Engineer: A lone tyrosine sits among the loops of this site, on a cupin type-2 domain-containing protein from Micrococcales. The binder is an antibody Fv, numbered sequentially along each chain.

The target sequence is MHQTHIDEVEGTRFGAPYTREIKHLHTPWGTGAEHLWMGMSVVPVGSESNPHIHEAQEESFFVHEGVGEVVVDDVAVPVRPGSLVVIAAGELHQLRNTGDVDLRVLCSVAPPFSADQFEDVHDPNG

The starting design is VH: EVQLVESGGGLVQPGGSLRLSCAASGFPINEKVISWVRQAPGKGLEWVSLIHLRGVTKYADSVKGRFIISRDNSKNTLYLQMNSLRAEDTAVYYCARDYDQRGFDVWGQGTTVTVSS VL: DIQLTQSPSFLSASVGDRVTITCRASQGVDRKLAWYQQKPGKAPKLLIYGASKLQSGVPSRFSGSGSGTEFKLTISSLQPEDFATYYCQQNINLFILTFGQGTRLEIK

This is the structural model for those sequences.
């Protein structure tokens, strides 16, 4: 059994113009995840993720705090706390903060990212 | 063996149209992001267009509204329909496969388009 | 669009030299930068991805470094087959991809 809290988790930080933090909650390299990757994406006011694709993974965004939009294949979906957006493998997606507080999104990914796949797609801040 | 083979280049007059093909083998063309990249004589590489796994397309501003990228998954073939051609469209046109957003790991040999009177 | 500017545009060097080519981005691209080699009449060949990761089959004398807005490609000991044009390319934004203008490397 593993347990933690998002306030206790160190994340991967990304640079401008796609400034955000991705907190690694459950991963193959950290907690021995076999079937599911989980993280918290923290997107500051006025920021967004880079538009990208996961070729082999389904991803879900569950909004914990803040408001924004998720752009999937040129369709913008407004989100607020409690919103769920599921992104199929191969869908081009981008998460945007349109609110006035941090946008905090619980991300679930299956099958889980390897460390190399995570770095290749998300390209952590050097 | 992963390969991309371009065809359909040729000489065309300004204002004319041409359709390029890129036949893929060794992988399904709808499983990767595929781009057209061009190179004018003696010049550098210029990205032209892409189509991603689920069929959404993006274009460089220089070709937007004139070029249409598409694919036929049953033929495993990518296309570039080039309309309203201009002299500055003269180039070698490559198709290129992006692997997991690392960059273009597989390129075709290129096909030459010459726009001249 | 993200503009990539390479320096120098042209470099003359001898076999055995250590050479460095710089790529500067007009905005941050984190580590989402690739390097290509192109010989005359041939398609480009991927050398480096993720700023510093060596593509399979590429000799270890090639290396990449940098993040954010400044990147370098280094060839530690230049070989005769390394005379080519080199390009950087950003792929942080899948809406619009861009290349540097190129660096031509010639034998002295």
């Amino acid at each position: 059994m593993h347990q933690t809290h998002i306030d206790e988790v160190e994340g991967t930080r990304f640079g401008a113009p796609y400034t955000r933090e991705i907190k690694h909650l459950h991963t193959p390299w950290g907690t021995g995840a076999e079937h599911l990757w989980m993280g918290m994406s923290v997107v500051p006011v006025g920021s967004e993720s880079n538009p990208h694709i996961h070729e082999a993974q389904e991803e879900s965004f569950f909004v914990h705090e803040g408001v924004g939009e998720v752009v999937v294949d040129d369709v913008a979906v407004p989100v607020r706390p409690g919103s769920l957006v599921v992104i199929a493998a191969g869908e081009l997606h981008q998460l945007r903060n349109t609110g006035d507080v941090d946008l905090r999104v619980l991300c679930s990914v299956a099958p889980p990212f390897s460390a190399d796949q995570f770095e290749d797609v998300h390209d952590p801040n050097g | 063996e992963v390969q991309l083979v371009e065809s359909g280049g040729g000489l065309v007059q300004p204002g004319g149209s041409l359709r390029l093909s890129c036949a893929a083998s060794g992988f399904p063309i709808n499983e990767k992001v595929i781009s057209w990249v061009r190179q004018a004589p003696g010049k550098g590489l210029e990205w032209v267009s892409l189509i991603h796994l689920r069929g959404v397309t993006k274009y460089a501003d220089s070709v937007k509204g004139r070029f249409i990228i598409s694919r036929d998954n049953s033929k495993n073939t990518l296309y570039l329909q080039m309309n309203s051609l201009r002299a500055e469209d003269t180039a070698v046109y490559y198709c290129a496969r992006d692997y997991d957003q690392r960059g273009f790991d597989v390129w075709g040999q290129g096909t030459t388009v010459t726009v001249s009177s | 669009d993200i503009q990539l500017t390479q320096s120098p545009s042209f470099l003359s060097a001898s076999v055995g030299d250590r050479v460095t080519i710089t790529c500067r981005a007009s905005q941050g691209v984190d580590r989402k930068l690739a390097w290509y080699q192109q010989k005359p009449g041939k398609a480009p060949k991927l050398l480096i991805y993720g700023a510093s990761k060596l593509q399979s089959g590429v000799p270890s004398r090639f290396s990449g470094s940098g993040s954010g807005t400044e990147f370098k490609l280094t060839i530690s000991s230049l070989q005769p087959e390394d005379f080519a044009t080199y390009y950087c390319q950003q792929n942080i934004n899948l809406f619009i991809l861009t290349f540097g203008q190129g660096t031509r490397l010639e034998i002295k």

What holds them together?

Analyst: The structures and binding outcomes here all come from computation, with nothing measured. Light CDR3 lies along that tyrosine, target Tyr18, and target Asn50, Pro51, Ile53 and Leu92. Heavy CDR2 shares the last two. Around them, basic side chains form salt bridges with target acids, including Glu55, Asp74, Glu91 and Asp120.

Engineer: The first trial puts asparagine in place of light Asp30 and leucine in place of light Arg31. What happens?

Analyst: The design is less likely to bind, by the model. Asp30 hydrogen-bonds to the backbone of target Gly15, and Arg31 rests against target Asp123. With both replaced, the complex has no reliable placement, so the new contacts are unknown.

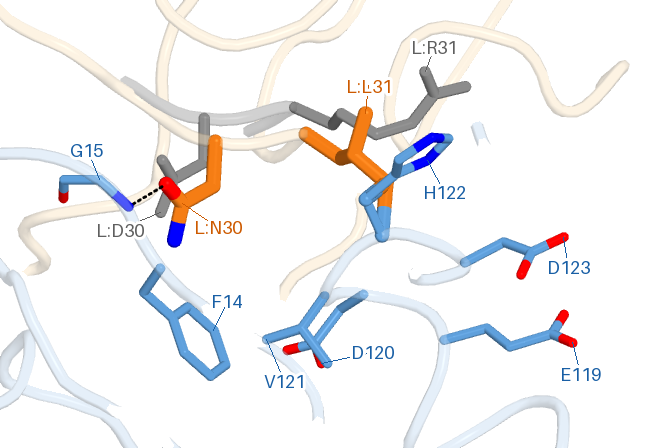
Light Asn30 and Leu31 near target Gly15 and Asp123, with old side chains gray, new ones orange and target residues blue. The close-ups each come from a single predicted structure, whose polar contacts are dashed; the text follows the consensus of the predictions, so the two can differ.

Engineer: What about methionine in place of heavy Gln101, with arginine in place of light Gln27?

Analyst: The predicted effect is negative. Arg27 sits more fully against target Pro17, and Met101 touches target Ile53 and Glu55, but methionine cannot make glutamine's hydrogen bond to the Ile53 backbone. Light Asp30 and Lys32 lose backbone bonds too, which may outweigh the added packing.

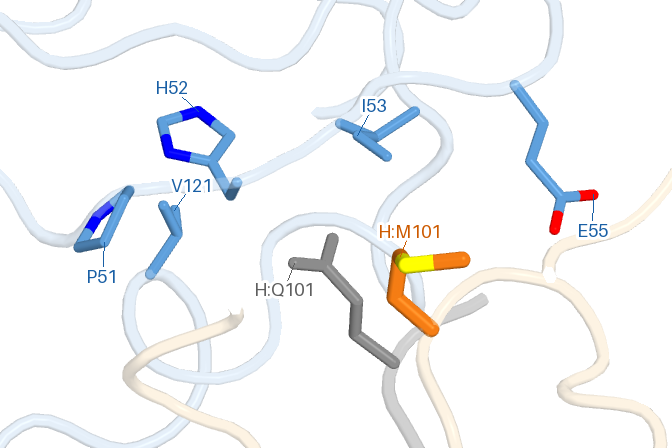
Methionine in place of heavy Gln101, near target Ile53 and Glu55.

Engineer: And aspartate in place of heavy Glu31, with proline in place of light Arg31?

Analyst: The modelled interface deteriorates sharply. Glu31 only grazes target Glu55, while Arg31 meets target Asp123. Proline might distort light CDR1, but the docking is too uncertain to show it.

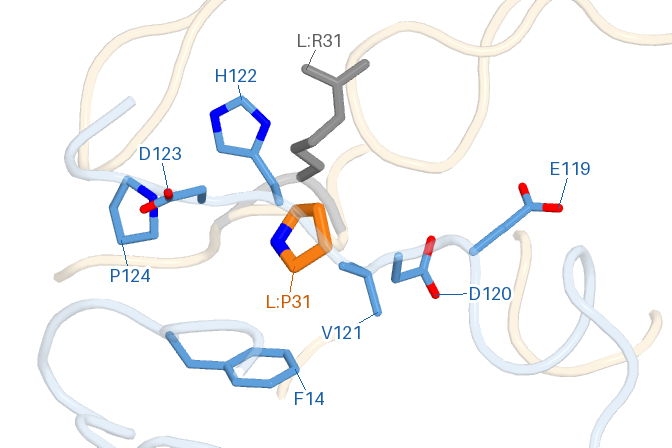
Proline in place of light Arg31, near target Asp120 and Asp123.

Engineer: How does phenylalanine in place of light Asp30 fare, with threonine in place of light Asn93?

Analyst: The predicted effect is neutral. The ring trades the bond to target Gly15 for packing against target Phe14, Gly15, Tyr18 and Asn50. Thr93 touches Tyr18 without asparagine's hydrogen bond, and heavy Arg102 loses its salt bridge to target Asp120. Gains and losses plausibly cancel.

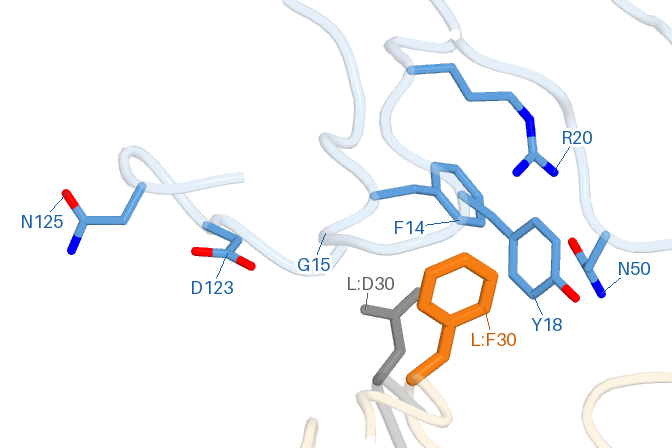
Phenylalanine in place of light Asp30, near target Phe14, Gly15 and Tyr18.

Engineer: What comes of asparagine in place of light Arg31 and leucine in place of light Phe95?

Analyst: The modelled interface improves, and this becomes the running best. Position 31 shifts from target Asp123 to Asp120 and Val121, while Leu95 keeps phenylalanine's nonpolar partners, target Pro51 and Leu92. Heavy Arg54 gains a bond to the backbone of target Ala89, though heavy Arg102 lets go of Asp120. The smaller side chains may seat better, but neither can be credited alone.

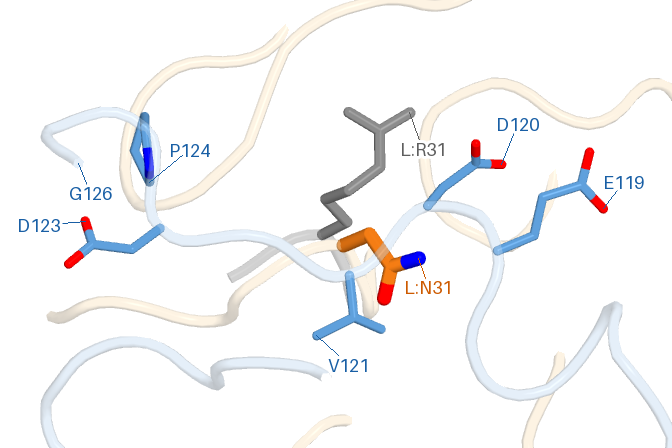
Asparagine in place of light Arg31, near target Asp120 and Val121.

Engineer: With those carried forward, what about methionine in place of light Gln27 and tyrosine in place of light Asp30?

Analyst: By the model, binding is less likely. Met27 keeps the contact with target Pro17. Tyr30 adds packing against target Phe14, Gly15, Tyr18 and Val121, and bonds to the Gly15 and Tyr18 backbones. However, light Leu94 loses its backbone pairing with target Pro51, so the ring may gain its contacts at light CDR3's expense.

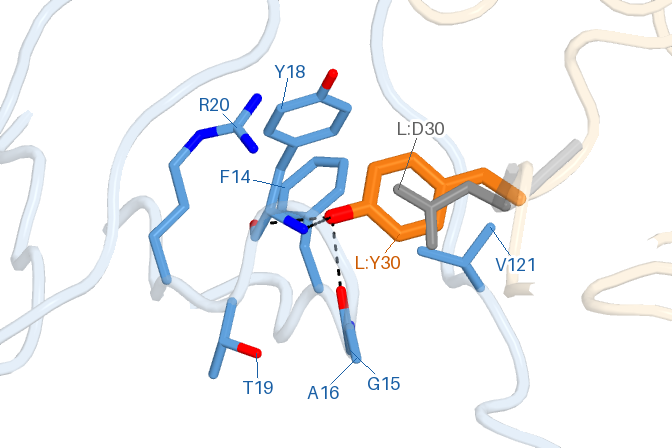
Tyrosine in place of light Asp30, near target Phe14, Gly15 and Tyr18.

Engineer: Suppose isoleucine goes in place of heavy Leu53, and leucine in place of heavy Arg102?

Analyst: The predicted effect is strongly negative. Leu53 spans target Glu55 and Gly90, whereas isoleucine keeps only Glu55. In the running best, Arg102 forms a salt bridge with target Asp116; leucine finds no lasting partner. Heavy Arg54's bond to target Ala89 also goes. Light Asn31 gains a bond to target Glu119, evidently too little compensation.

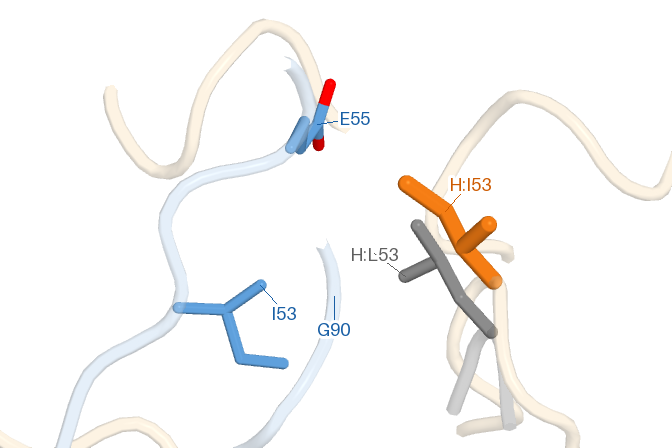
Isoleucine in place of heavy Leu53, near target Glu55 and Gly90.

Engineer: What about glutamate in place of heavy Gln101, with phenylalanine in place of light Asp30?

Analyst: The design is much less likely to bind, by the model. Glu101 keeps the bond to the backbone of target Ile53, but adds negative charge facing an acidic surface, a plausible cost. Phe30 gives up the bond to target Gly15 and this time reaches only target Phe14. Heavy Arg54 exchanges its bond to target Ala89 for a salt bridge with Glu91.

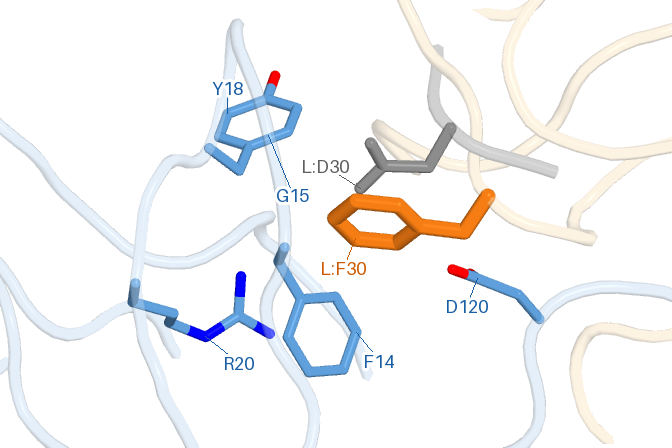
Phenylalanine in place of light Asp30, near target Phe14 and Gly15.

Engineer: And tyrosine in place of heavy Leu53, with phenylalanine back in place of light Leu95?

Analyst: The modelled interface deteriorates greatly. The leucines lie against target Glu55 and Gly90, and Pro51 and Leu92, respectively; with the rings, no dependable arrangement emerges. The starting design accommodates Phe95, so tyrosine's bulk is the likelier problem, though unproven.

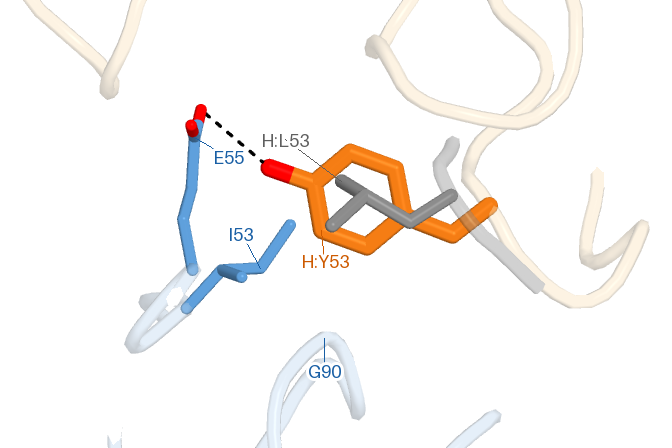
Tyrosine in place of heavy Leu53, near target Glu55 and Gly90.

Engineer: How about isoleucine in place of heavy Leu53, now with phenylalanine in place of light Ser52?

Analyst: The predicted effect is negative. Serine skims target Asp120, and phenylalanine makes no persistent contact. Isoleucine only brushes target Glu55 and Gly90. Branching near the backbone may keep it from filling leucine's space.

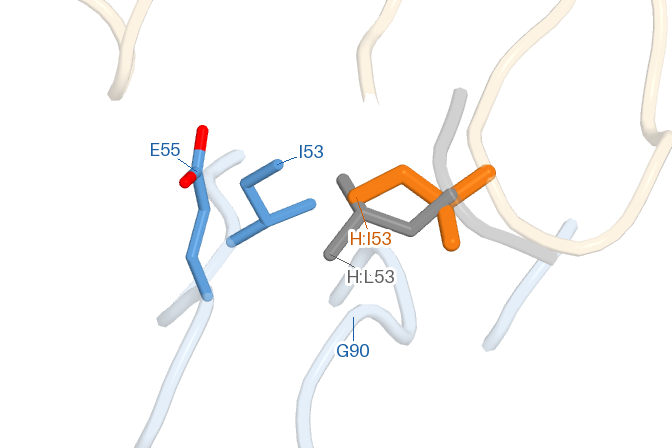
Isoleucine in place of heavy Leu53, near target Ile53, Glu55 and Gly90.

Engineer: What follows from tryptophan in place of light Ile92 and valine in place of light Leu94?

Analyst: Binding becomes far less likely, by the model. Ile92 fits against target Tyr18 and Asn50, and Leu94 against target Ile53 and Leu92. Each also makes a backbone hydrogen bond. The variant cannot be placed with confidence, suggesting that this close fit depends on side-chain size.

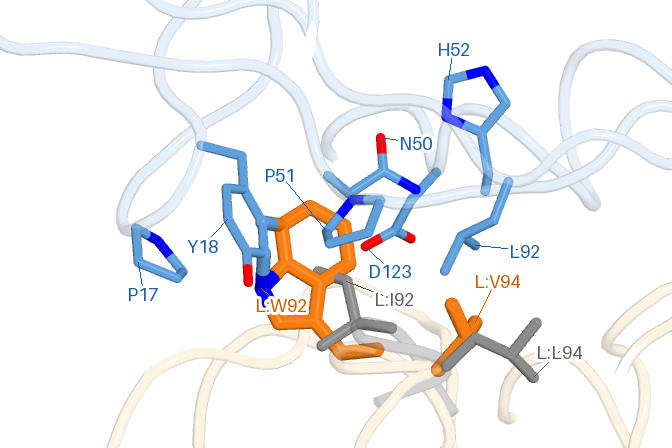
Light Trp92 and Val94 near target Tyr18, Asn50, Pro51 and Leu92.

Engineer: And proline in place of heavy Tyr99, with tyrosine in place of light Ile92?

Analyst: The predicted effect is heavily negative, and the docking is again uncertain. Tyr99 hardly meets target Glu55, but proline could bend heavy CDR3. A ring at light 92 could also crowd target Tyr18 and Asn50, where isoleucine fits.

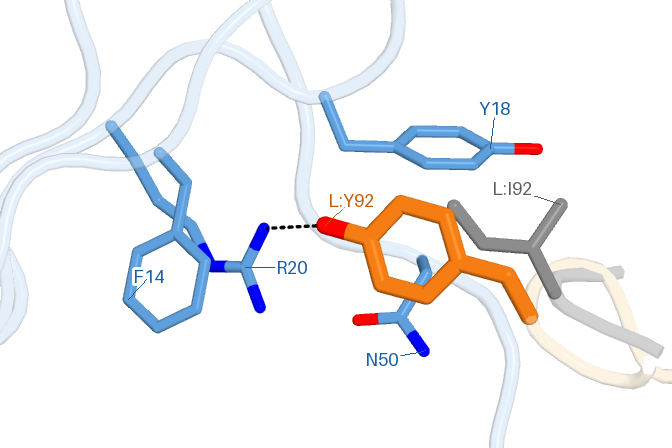
Tyrosine in place of light Ile92, near target Tyr18 and Asn50.

Engineer: What about lysine in place of heavy Asp100 and tryptophan in place of light Gln27?

Analyst: The modelled interface deteriorates severely. Asp100 sits near the similarly charged target Glu55, so lysine looks attractive, but Asp100 also has a backbone hydrogen bond with that residue. Gln27 rests on target Pro17. No trustworthy complex remains to show which replacement does the damage.

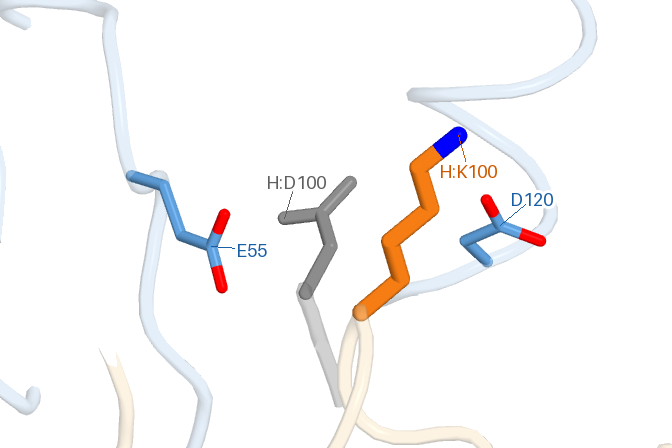
Lysine in place of heavy Asp100, near target Glu55 and Asp120.

Engineer: How does methionine in place of heavy Leu53 do, with lysine in place of heavy Tyr99?

Analyst: By the model, binding is about as likely as before. Flexible methionine reproduces leucine's contacts with target Glu55 and Gly90. Lys99, like tyrosine, stays at the fringe of Glu55 and forms no salt bridge.

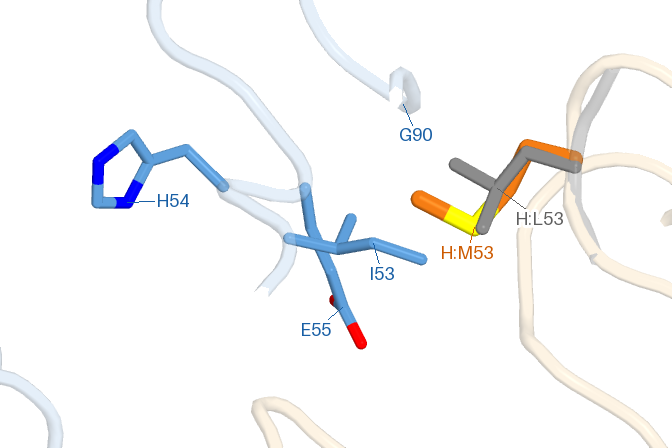
Methionine in place of heavy Leu53, near target Glu55 and Gly90.

Engineer: What happens with phenylalanine in place of heavy His52 and lysine in place of heavy Arg54?

Analyst: The predicted effect is strongly positive, making this the running best. Phenylalanine gives up histidine's hydrogen bond to target Asp73 and covers target Leu92 as well as Ile53. Lys54 only skims the surface, losing arginine's bond to target Ala89 and its packing against Gly90 and Glu91. Heavy Gln101 and light Asn93 also lose hydrogen bonds. Burying the nonpolar patch may outweigh all this, but the replacements are not tested separately.

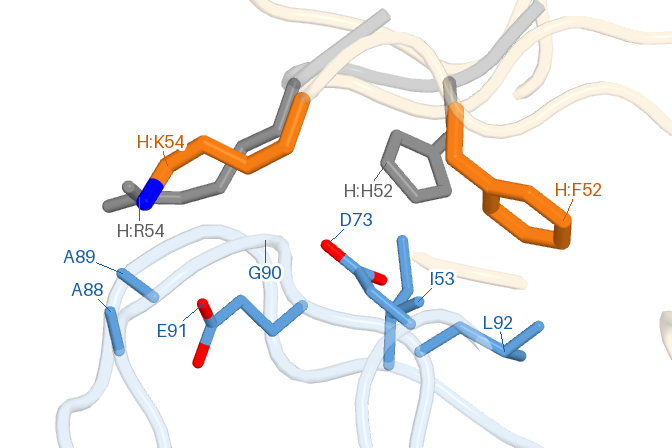
Heavy Phe52 and Lys54 near target Ile53, Asp73, Glu91 and Leu92.

Engineer: Keeping those, what about lysine in place of heavy Glu31 and arginine in place of light Asn31?

Analyst: The modelled interface is about as good as before. Heavy 31 remains marginal to target Glu55 despite the charge reversal. Arg31 keeps target Val121 but not Asp120, and light Leu94 loses its backbone bond to target Pro51. The running best stands.

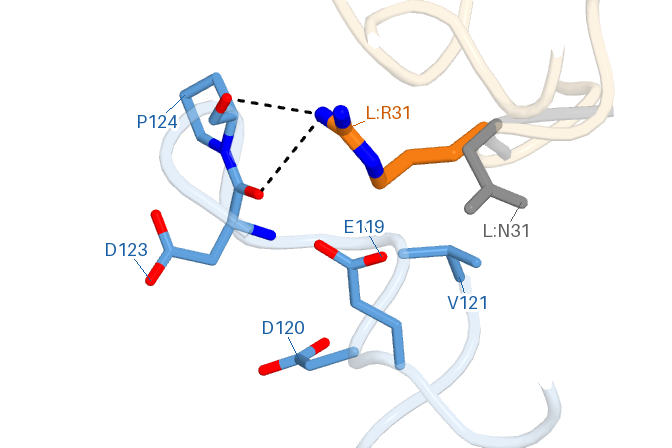
Arginine in place of light Asn31, near target Asp120 and Val121.

Engineer: And glutamate in place of heavy Tyr99, again with arginine in place of light Asn31?

Analyst: The predicted effect is neutral. Glu99 brings its charge near target Glu55, and Arg31 holds neither target Asp120 nor Val121. Light Leu94 loses its Pro51 bond and Ile53 contact on the target, while heavy Gln101 regains its hold on Ile53, perhaps compensating.

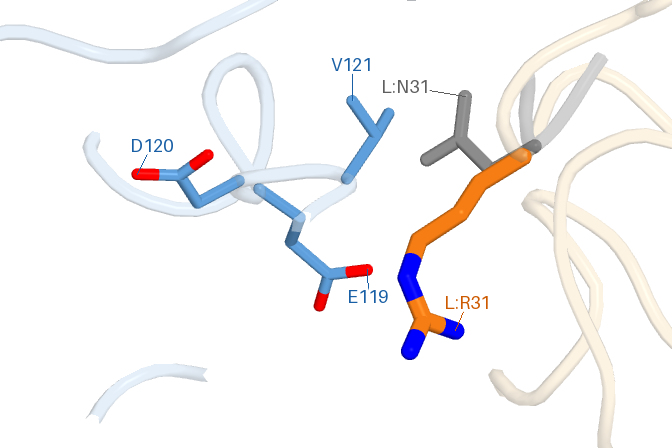
Arginine in place of light Asn31, near target Glu119, Asp120 and Val121.

Engineer: Which design comes out best overall?

Analyst: The one carrying heavy Phe52 and Lys54 with light Asn31 and Leu95. Its interface is confidently modelled, and it is predicted to be far more likely to bind than the start.

Its sequence is VH: EVQLVESGGGLVQPGGSLRLSCAASGFPINEKVISWVRQAPGKGLEWVSLIFLKGVTKYADSVKGRFIISRDNSKNTLYLQMNSLRAEDTAVYYCARDYDQRGFDVWGQGTTVTVSS VL: DIQLTQSPSFLSASVGDRVTITCRASQGVDNKLAWYQQKPGKAPKLLIYGASKLQSGVPSRFSGSGSGTEFKLTISSLQPEDFATYYCQQNINLLILTFGQGTRLEIK

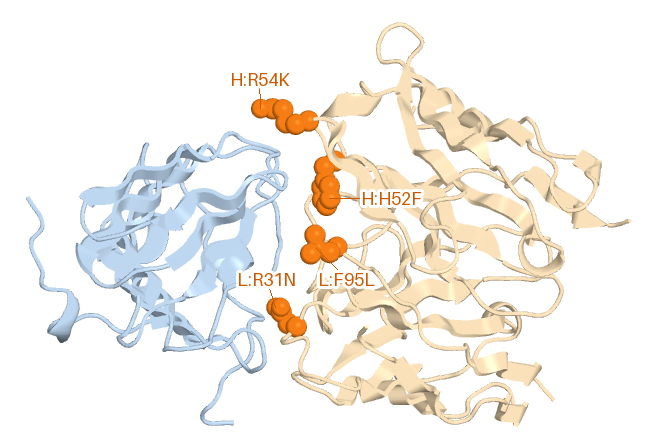
The final complex, target pale blue and binder pale orange, with side chains that differ from the start as orange spheres.

Engineer: So what does this target want from a binder?

Analyst: The predictions favor nonpolar cover for target Pro51, Ile53 and Leu92, supplied by heavy Phe52 and light Leu94 and Leu95. Light Ile92 fits against target Tyr18 and Asn50, and heavy 53 suits leucine or methionine beside target Gly90. Around this core, the best design keeps heavy Lys32 and Lys58 paired with target Glu55 and Asp74, heavy Asp100's backbone bond with Glu55, and light Asp30's bond to target Gly15. Heavy 31 and 99 and light 31 tolerate several polar or charged side chains.

With the caution that every replacement comes paired with another, the predictions argue against large rings at light 92, isoleucine or tyrosine at heavy 53, proline at light 31 or heavy 99, glutamate at heavy 101 and leucine at heavy 102. Extra contacts from a ring at light 30 bring no predicted gain, and neither does simply adding positive charge near this acidic surface.